Biochemist: The target is a putative hydrolase of the HAD superfamily.

Target sequence: MSGPSVDAVLWDADGVLQHTPPEVWGLATTVVAQFPGALRGAPIDEASIRRAADAVGLGDRIDDVLSVWWTFDVLAPSLATVAQVRAAGTRCYLATNQDAYRAACMRDKAPYDDLLDGAYYSCDVGVAKPDPAFFVHIATDLGIAPERLLFLDDQPANVDGARRAGLNAECWTHSEGLPRLLDVFERYGVGADRAL

Starting minibinder: MSEEEKEELQREMKEIAGKIYFLAVYENVLSRESAREAKEEIEEVVEAMKDRGIEVNLPPLDLDDVAPDAEDYAPEELEELLEQAREVAEKL

Folding the sequences together gives this model.
Amino acid sequence: MSGPSVDAVLWDADGVLQHTPPEVWGLATTVVAQFPGALRGAPIDEASIRRAADAVGLGDRIDDVLSVWWTFDVLAPSLATVAQVRAAGTRCYLATNQDAYRAACMRDKAPYDDLLDGAYYSCDVGVAKPDPAFFVHIATDLGIAPERLLFLDDQPANVDGARRAGLNAECWTHSEGLPRLLDVFERYGVGADRAL
Amino acid sequence: MSEEEKEELQREMKEIAGKIYFLAVYENVLSRESAREAKEEIEEVVEAMKDRGIEVNLPPLDLDDVAPDAEDYAPEELEELLEQAREVAEKL
């Protein structure tokens, strides 16, 4: 018998459902810093990234720079858990900080449209985690009271932001393993089969 | 100092600053105060390099892009990067 129920689980992407190795980020980090506001909807596209790379002397490495926006290894155990949670009757949504170009790459290449009930990208919302307004937007858009949402993120600041918005939130990263995630779900009455 | 040595220091500083800016802007694991202090330390090294004829063009870090209530969740990683910046300064 499950305890207090939630109506939906909100899933972070990076660190939870997908992974981008830190060494992949190292080349592009000065380029990314040239796009203030991109996580909140300021424009960013391939052409602007190419110009930004030229400005910091990385034009001869442009394919390596651009690969940062394409590199996110989806995590099969995490995705299987999403599928189990949905099969047990709880809706699942992506809730992620992304610039518009990386969000487009994720929509094109990651299986999230098939596996999740929907997605909230900070660039589309116009506000980013850990700002509580990000989570208030999601609760309002879904028509679900904040206290009936569970948010999972690997960044404690984002978890705190969700809690300030009235959500249930727990800090988890894929490297901690599925048993710990399943213990979280048990606390919130979210059904998932430990046998998978 | 050879031109090859100058180019290596330039590349090193771009990588260090870029990693710090990424922690501050994308990962949201640095408080605004820590991001401000790191920005200032990086700028001091860049100015010292300029005094030696080594230009390093870094993008600006806008502290308004750092989450206003972010806490310092990566203090050890930041300190390692700042130590690397200090090592660049020691080579000047």

Structural biologist: All structures and outcomes here are computed predictions, and none has been checked by experiment.

Biochemist: What does P59K, in a binder loop, do?

Structural biologist: It ranks lower than the start, which remains the incumbent. Pro59 rests against the target's Gln34, while the lysine mutant cannot be placed reliably. Proline's compact, rigid ring may suit this spot better than a flexible, charged chain.

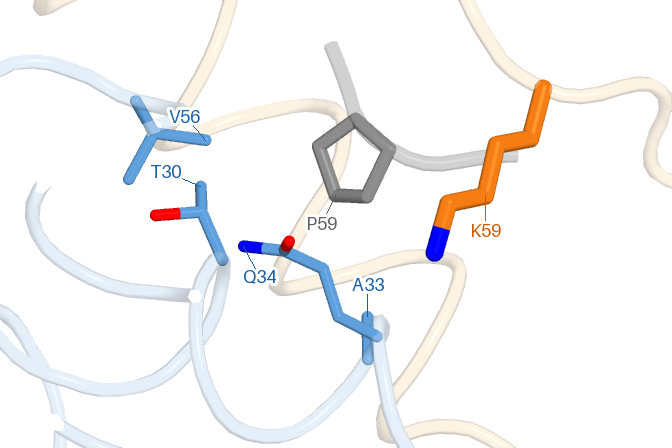
P59K overlaid on the earlier pose near target Gln34 and Val56, with the old side chain gray, the new orange and target residues blue. In every panel, a dashed line is a polar contact in that particular model; the text follows the consensus of the predictions, so the two can differ.

Biochemist: And the loop mutations D65Q and Y73L?

Structural biologist: They rank about level with the incumbent and are not kept. Asp65 touches target Pro36 and forms a salt bridge with Arg40, while Tyr73 meets target Pro156. The mutant's pose is too uncertain to say what replaces those contacts.

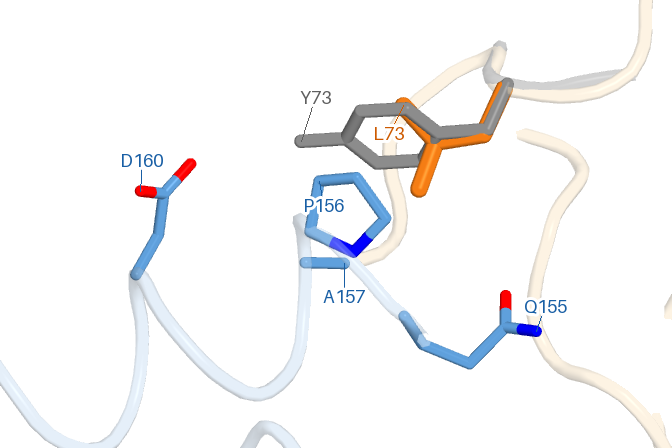
Y73L superimposed on the earlier pose, beside target Pro156 and Asp160.

Biochemist: What about Y26L, in the first helix?

Structural biologist: That mutant ranks lower. Tyr26 lies against the target's Val32 and Leu39 and hydrogen-bonds to its Asp99. Leucine has no polar group, which may matter here, though there is no dependable pose to support that.

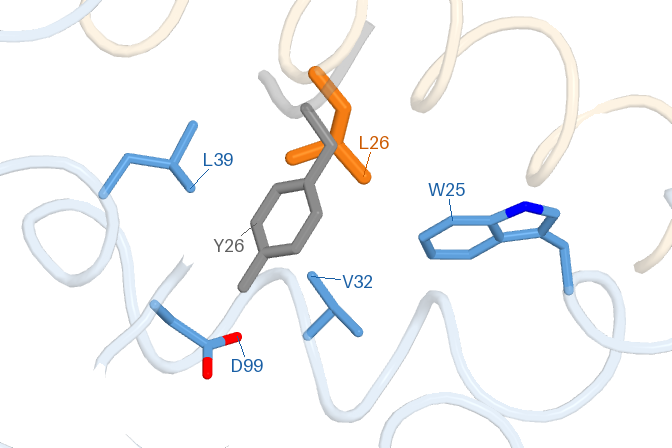
Y26L with target Val32, Leu39 and Asp99.

Biochemist: How does D65L fare alone?

Structural biologist: The rank is essentially unchanged, so the incumbent stays. Leucine's placement is unclear, but it cannot form a salt bridge with target Arg40, which suggests that bridge is dispensable.

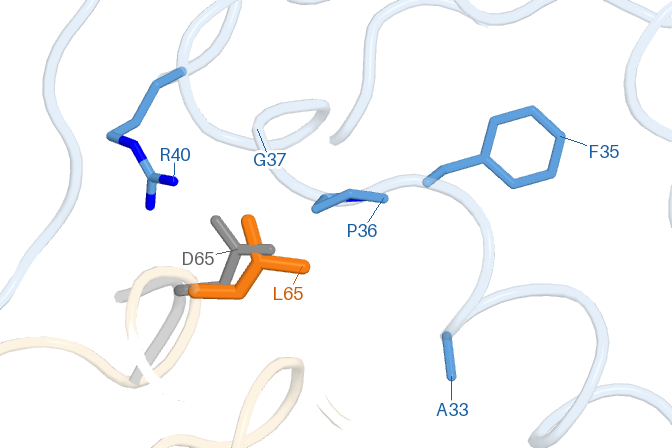
D65L laid over the earlier pose, near target Pro36 and Arg40.

Biochemist: And E27N with V29N, where the first helix gives way to a loop?

Structural biologist: Again about level, and neither is kept. Both positions only graze target Gln155 before and after, so they probably contribute little.

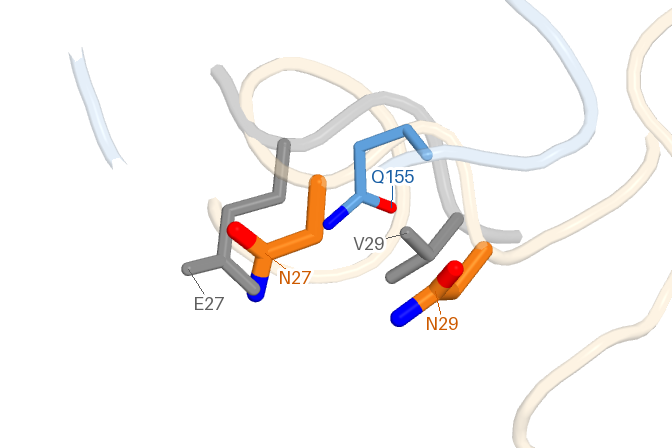
E27N and V29N beside target Gln155.

Biochemist: What happens with K14L and D65S?

Structural biologist: This mutant ranks higher and becomes the incumbent. In the first helix, Lys14 hardly reaches target Thr30 and Val56, whereas Leu14 settles against Thr30 and Leu58. Ser65 still touches target Pro36 but lacks the salt bridge. The pose also shifts, bringing binder Val25 onto target Ala33, and binder Asn57 and Pro59 onto target Val56. Leucine plausibly suits this largely nonpolar patch better than lysine, but neither mutation is tried alone.

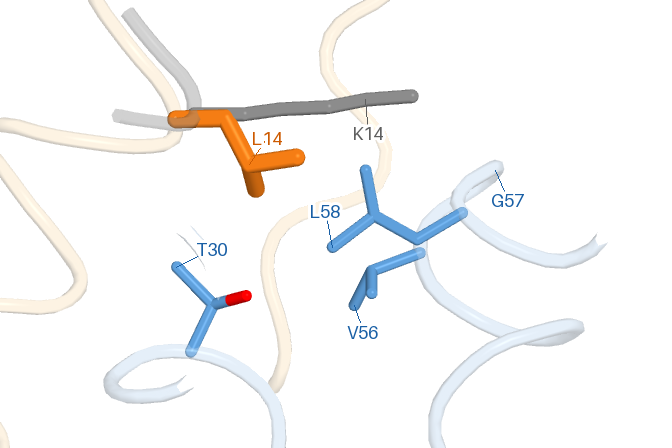
K14L among target Thr30, Val56 and Leu58.

Biochemist: What does V25K do in that helix?

Structural biologist: It ranks lower. Val25 sits against target Ala33, whose methyl group offers nothing to offset a lysine's charge. That is an inference, since the mutant has no trustworthy pose.

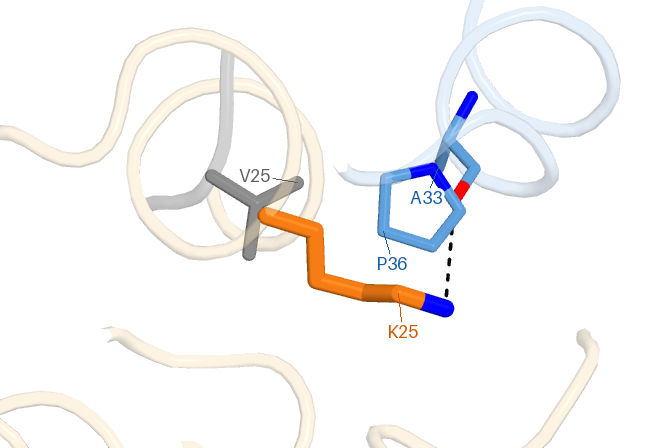
V25K near target Ala33 and Pro36.

Biochemist: And Y26N?

Structural biologist: It ranks far higher and is carried forward. Asn26 keeps the contact with target Val32 but gives up Leu39 and Asp99, and binder Glu71 loses a salt bridge to target Arg164. Those losses do not explain the gain. Since leucine ranks lower here, albeit in the starting design, a small polar side chain may be what fits.

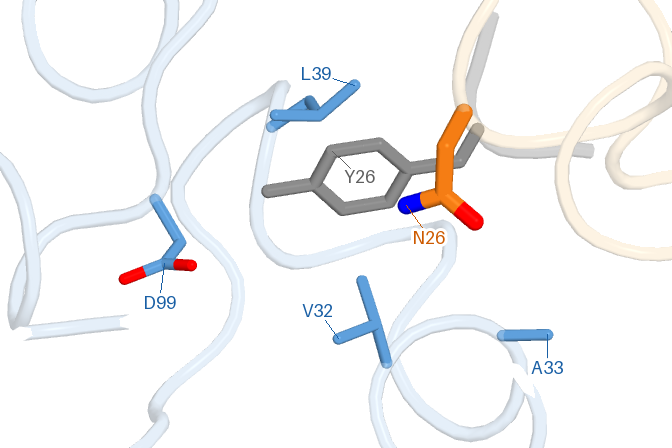
Y26N alongside target Val32, Leu39 and Asp99.

Biochemist: How about R11L with N28Q?

Structural biologist: The pair ranks far higher, making a new incumbent. Arg11, in the first helix, only brushes target Leu27, while Leu11 nestles against it. In the loop, Asn28 skims target Lys129 and Pro130, and Gln28 just Pro130. Binder Gly18 gains a backbone hydrogen bond to target Thr29. Hydrophobic contact between the leucines is a plausible reason, though the mutations' effects cannot be separated.

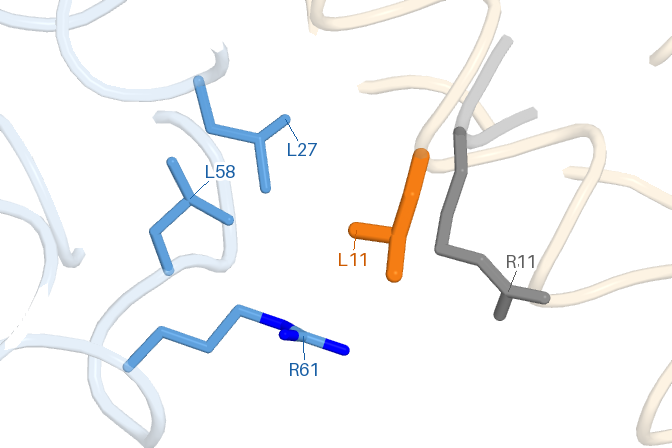
R11L with target Leu27, Leu58 and Arg61.

Biochemist: What comes of L14H and V25I?

Structural biologist: They rank far lower. In the incumbent, Leu14 contacts target Leu27, Thr30 and Leu58, and Val25 meets target Ala33 and Pro36. The mutant's placement is unresolved. Histidine may be too polar for its patch, or isoleucine too large for its own.

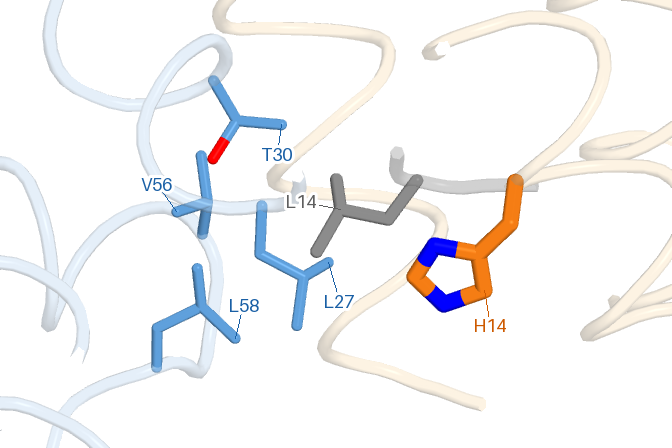
L14H mapped onto the earlier pose, among target Leu27, Thr30 and Leu58.

Biochemist: And K19Y together with Y73K?

Structural biologist: That mutant ranks far lower. Lys19, in the first helix, makes a backbone hydrogen bond to target Thr29; Tyr19 lies against the target's Trp25, Gly26 and Thr29 and hydrogen-bonds to the Gly26 backbone. But Tyr73 covers target Pro156, Ala157 and Asp160, hydrogen-bonding to the aspartate, and Lys73 trades that for a positive charge near target Arg164. Binder Leu14 and Glu15 also leave target Leu27, and the Gly18 bond goes. Repulsion and lost packing may outweigh the new contacts.

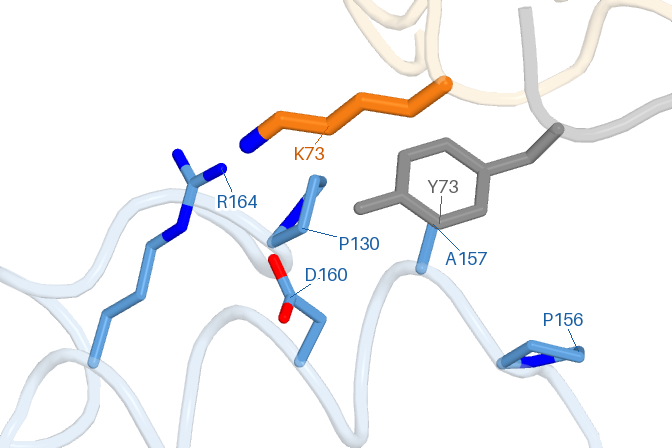
Y73K near target Pro156, Asp160 and Arg164.

Biochemist: What about E15F and V25W, both in the first helix?

Structural biologist: Far lower as well. Glu15 touches target Gly26 and Leu27, but Phe15 keeps only Gly26, and Trp25 reaches the same partners as valine. Binder Leu14 loses target Leu27 and Leu58, and Gly18 its hydrogen bond. The bulky rings may unseat the helix.

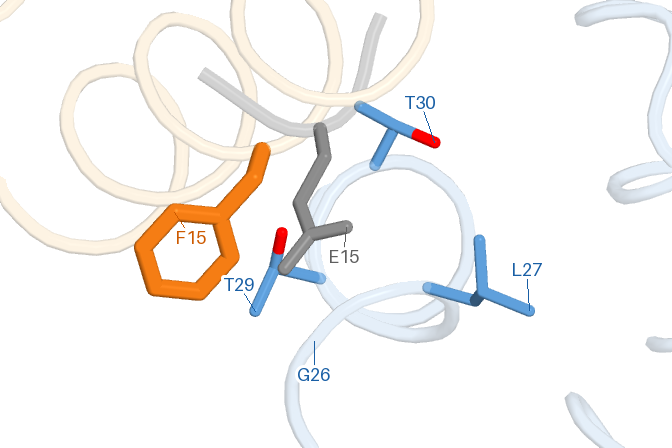
E15F beside target Gly26 and Leu27.

Biochemist: How do E7Q and L11I compare?

Structural biologist: They rank lower than the incumbent. Early in the helix, Glu7 grazes target Arg61, while Gln7 has no lasting partner. Ile11 still meets target Leu27, but binder Leu14 no longer does, Tyr73 leaves target Pro156, and the Gly18 bond is lost. Isoleucine's branching near the backbone might alter the fit, though either mutation could be responsible.

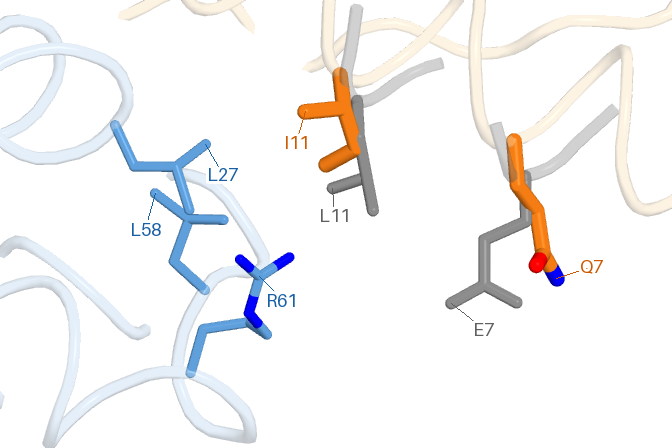
L11I and E7Q with target Leu27, Leu58 and Arg61.

Biochemist: And L14N with V25M?

Structural biologist: This pair ranks far lower, and no reliable pose emerges. Asparagine would put an amide by target Leu27 and Leu58, and methionine a longer chain by target Ala33 and Pro36. Either could spoil the packing.

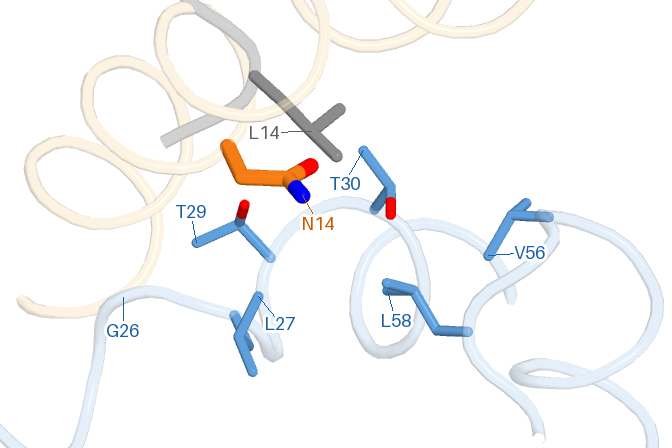
L14N amid target Leu27, Thr30 and Leu58.

Biochemist: What do E27S and P59V give?

Structural biologist: A far lower rank. Binder position 27 stays at the fringe, near target Pro130. Pro59 contacts target Thr30, Gln34 and Val56, whereas Val59 retains only Gln34. New backbone hydrogen bonds reach target Arg40, but binder Leu14 and Glu15 part from target Leu27. As with P59K, the loop may miss proline's shape.

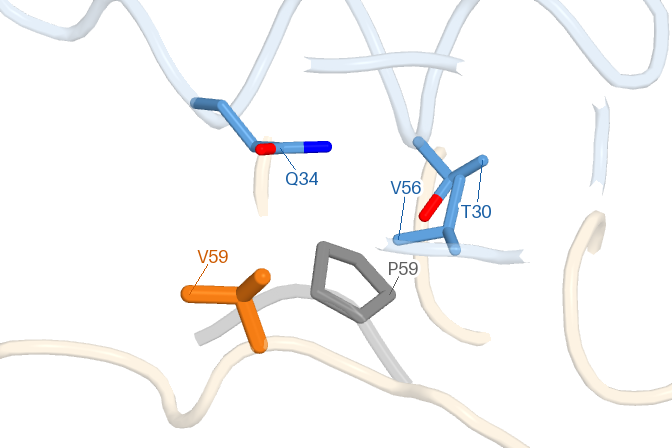
P59V facing target Thr30, Gln34 and Val56.

Biochemist: How about V25L and S65I?

Structural biologist: The mutant ranks lower. Leu25 keeps target Pro36 but loses Ala33, while Ile65 touches Pro36 as serine does. Binder Lys19 gains packing with target Thr29, yet Leu14 and Glu15 lose target Leu27 and the Gly18 bond disappears. Even modest extra bulk may displace the helix.

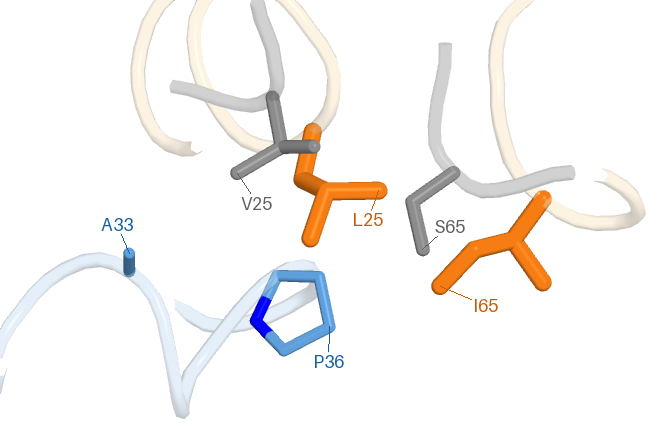
V25L and S65I by target Ala33 and Pro36.

Biochemist: And L14Q with Y73V?

Structural biologist: They rank far lower, with the pose uncertain. Glutamine would bring polarity to target Leu27 and Leu58, and valine cannot make tyrosine's hydrogen bond to target Asp160. Both may contribute.

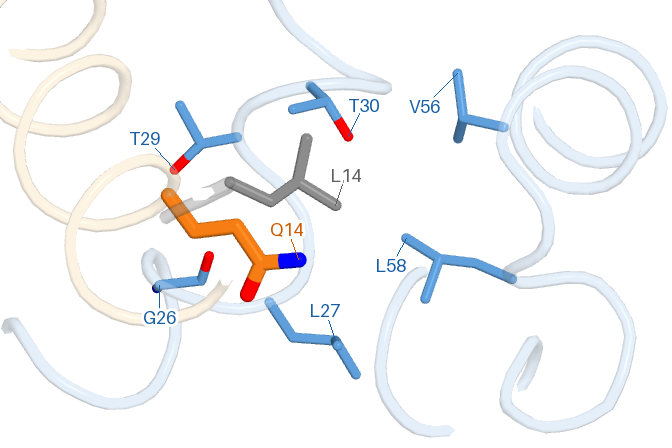
L14Q near target Leu27, Thr30 and Leu58.

Biochemist: Which design is best overall?

Structural biologist: The incumbent carrying R11L, K14L, Y26N, N28Q and D65S. It ranks far higher than the start, and its interface is predicted with confidence.

Its sequence: MSEEEKEELQLEMLEIAGKIYFLAVNEQVLSRESAREAKEEIEEVVEAMKDRGIEVNLPPLDLDSVAPDAEDYAPEELEELLEQAREVAEKL

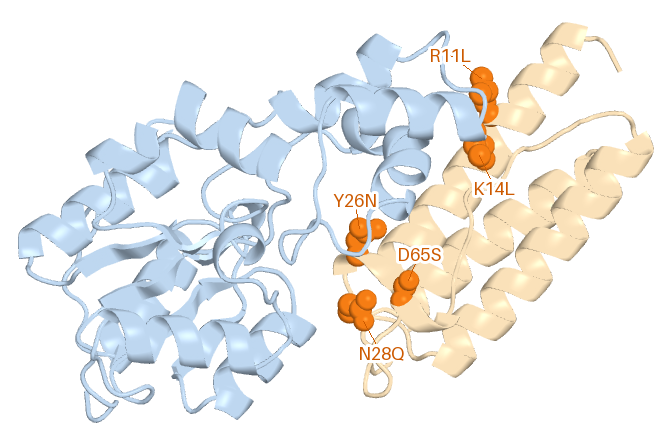
The final complex, with the target pale blue, the binder pale orange and side chains that differ from the start as orange spheres.

Biochemist: So what does this target want from a binder?

Structural biologist: The predictions favor leucines at binder positions 11 and 14, against the patch formed by target Leu27, Thr30 and Leu58. Further along the helix, Gly18 and Lys19 make backbone hydrogen bonds to target Thr29, and Phe22, which is never varied, lies against target Trp25, Thr29 and Val32. Binder position 25 does best with a compact valine by target Ala33 and Pro36. Position 26 prefers asparagine, which in this design hydrogen-bonds to the backbone of target Val32. In the loops, the predictions favor Pro59 against target Thr30, Gln34 and Val56, and Tyr73 against target Pro156, Ala157 and Asp160, although a mutant carrying Leu73 ranks level with the start.

They argue against polar residues at binder position 14, charge or extra bulk at 25, replacing Pro59, and a positive charge near target Arg164, with the caution that much of this rests on paired mutations. Contacts gained elsewhere do not appear to compensate for loosening the helix from target Leu27 and Thr29.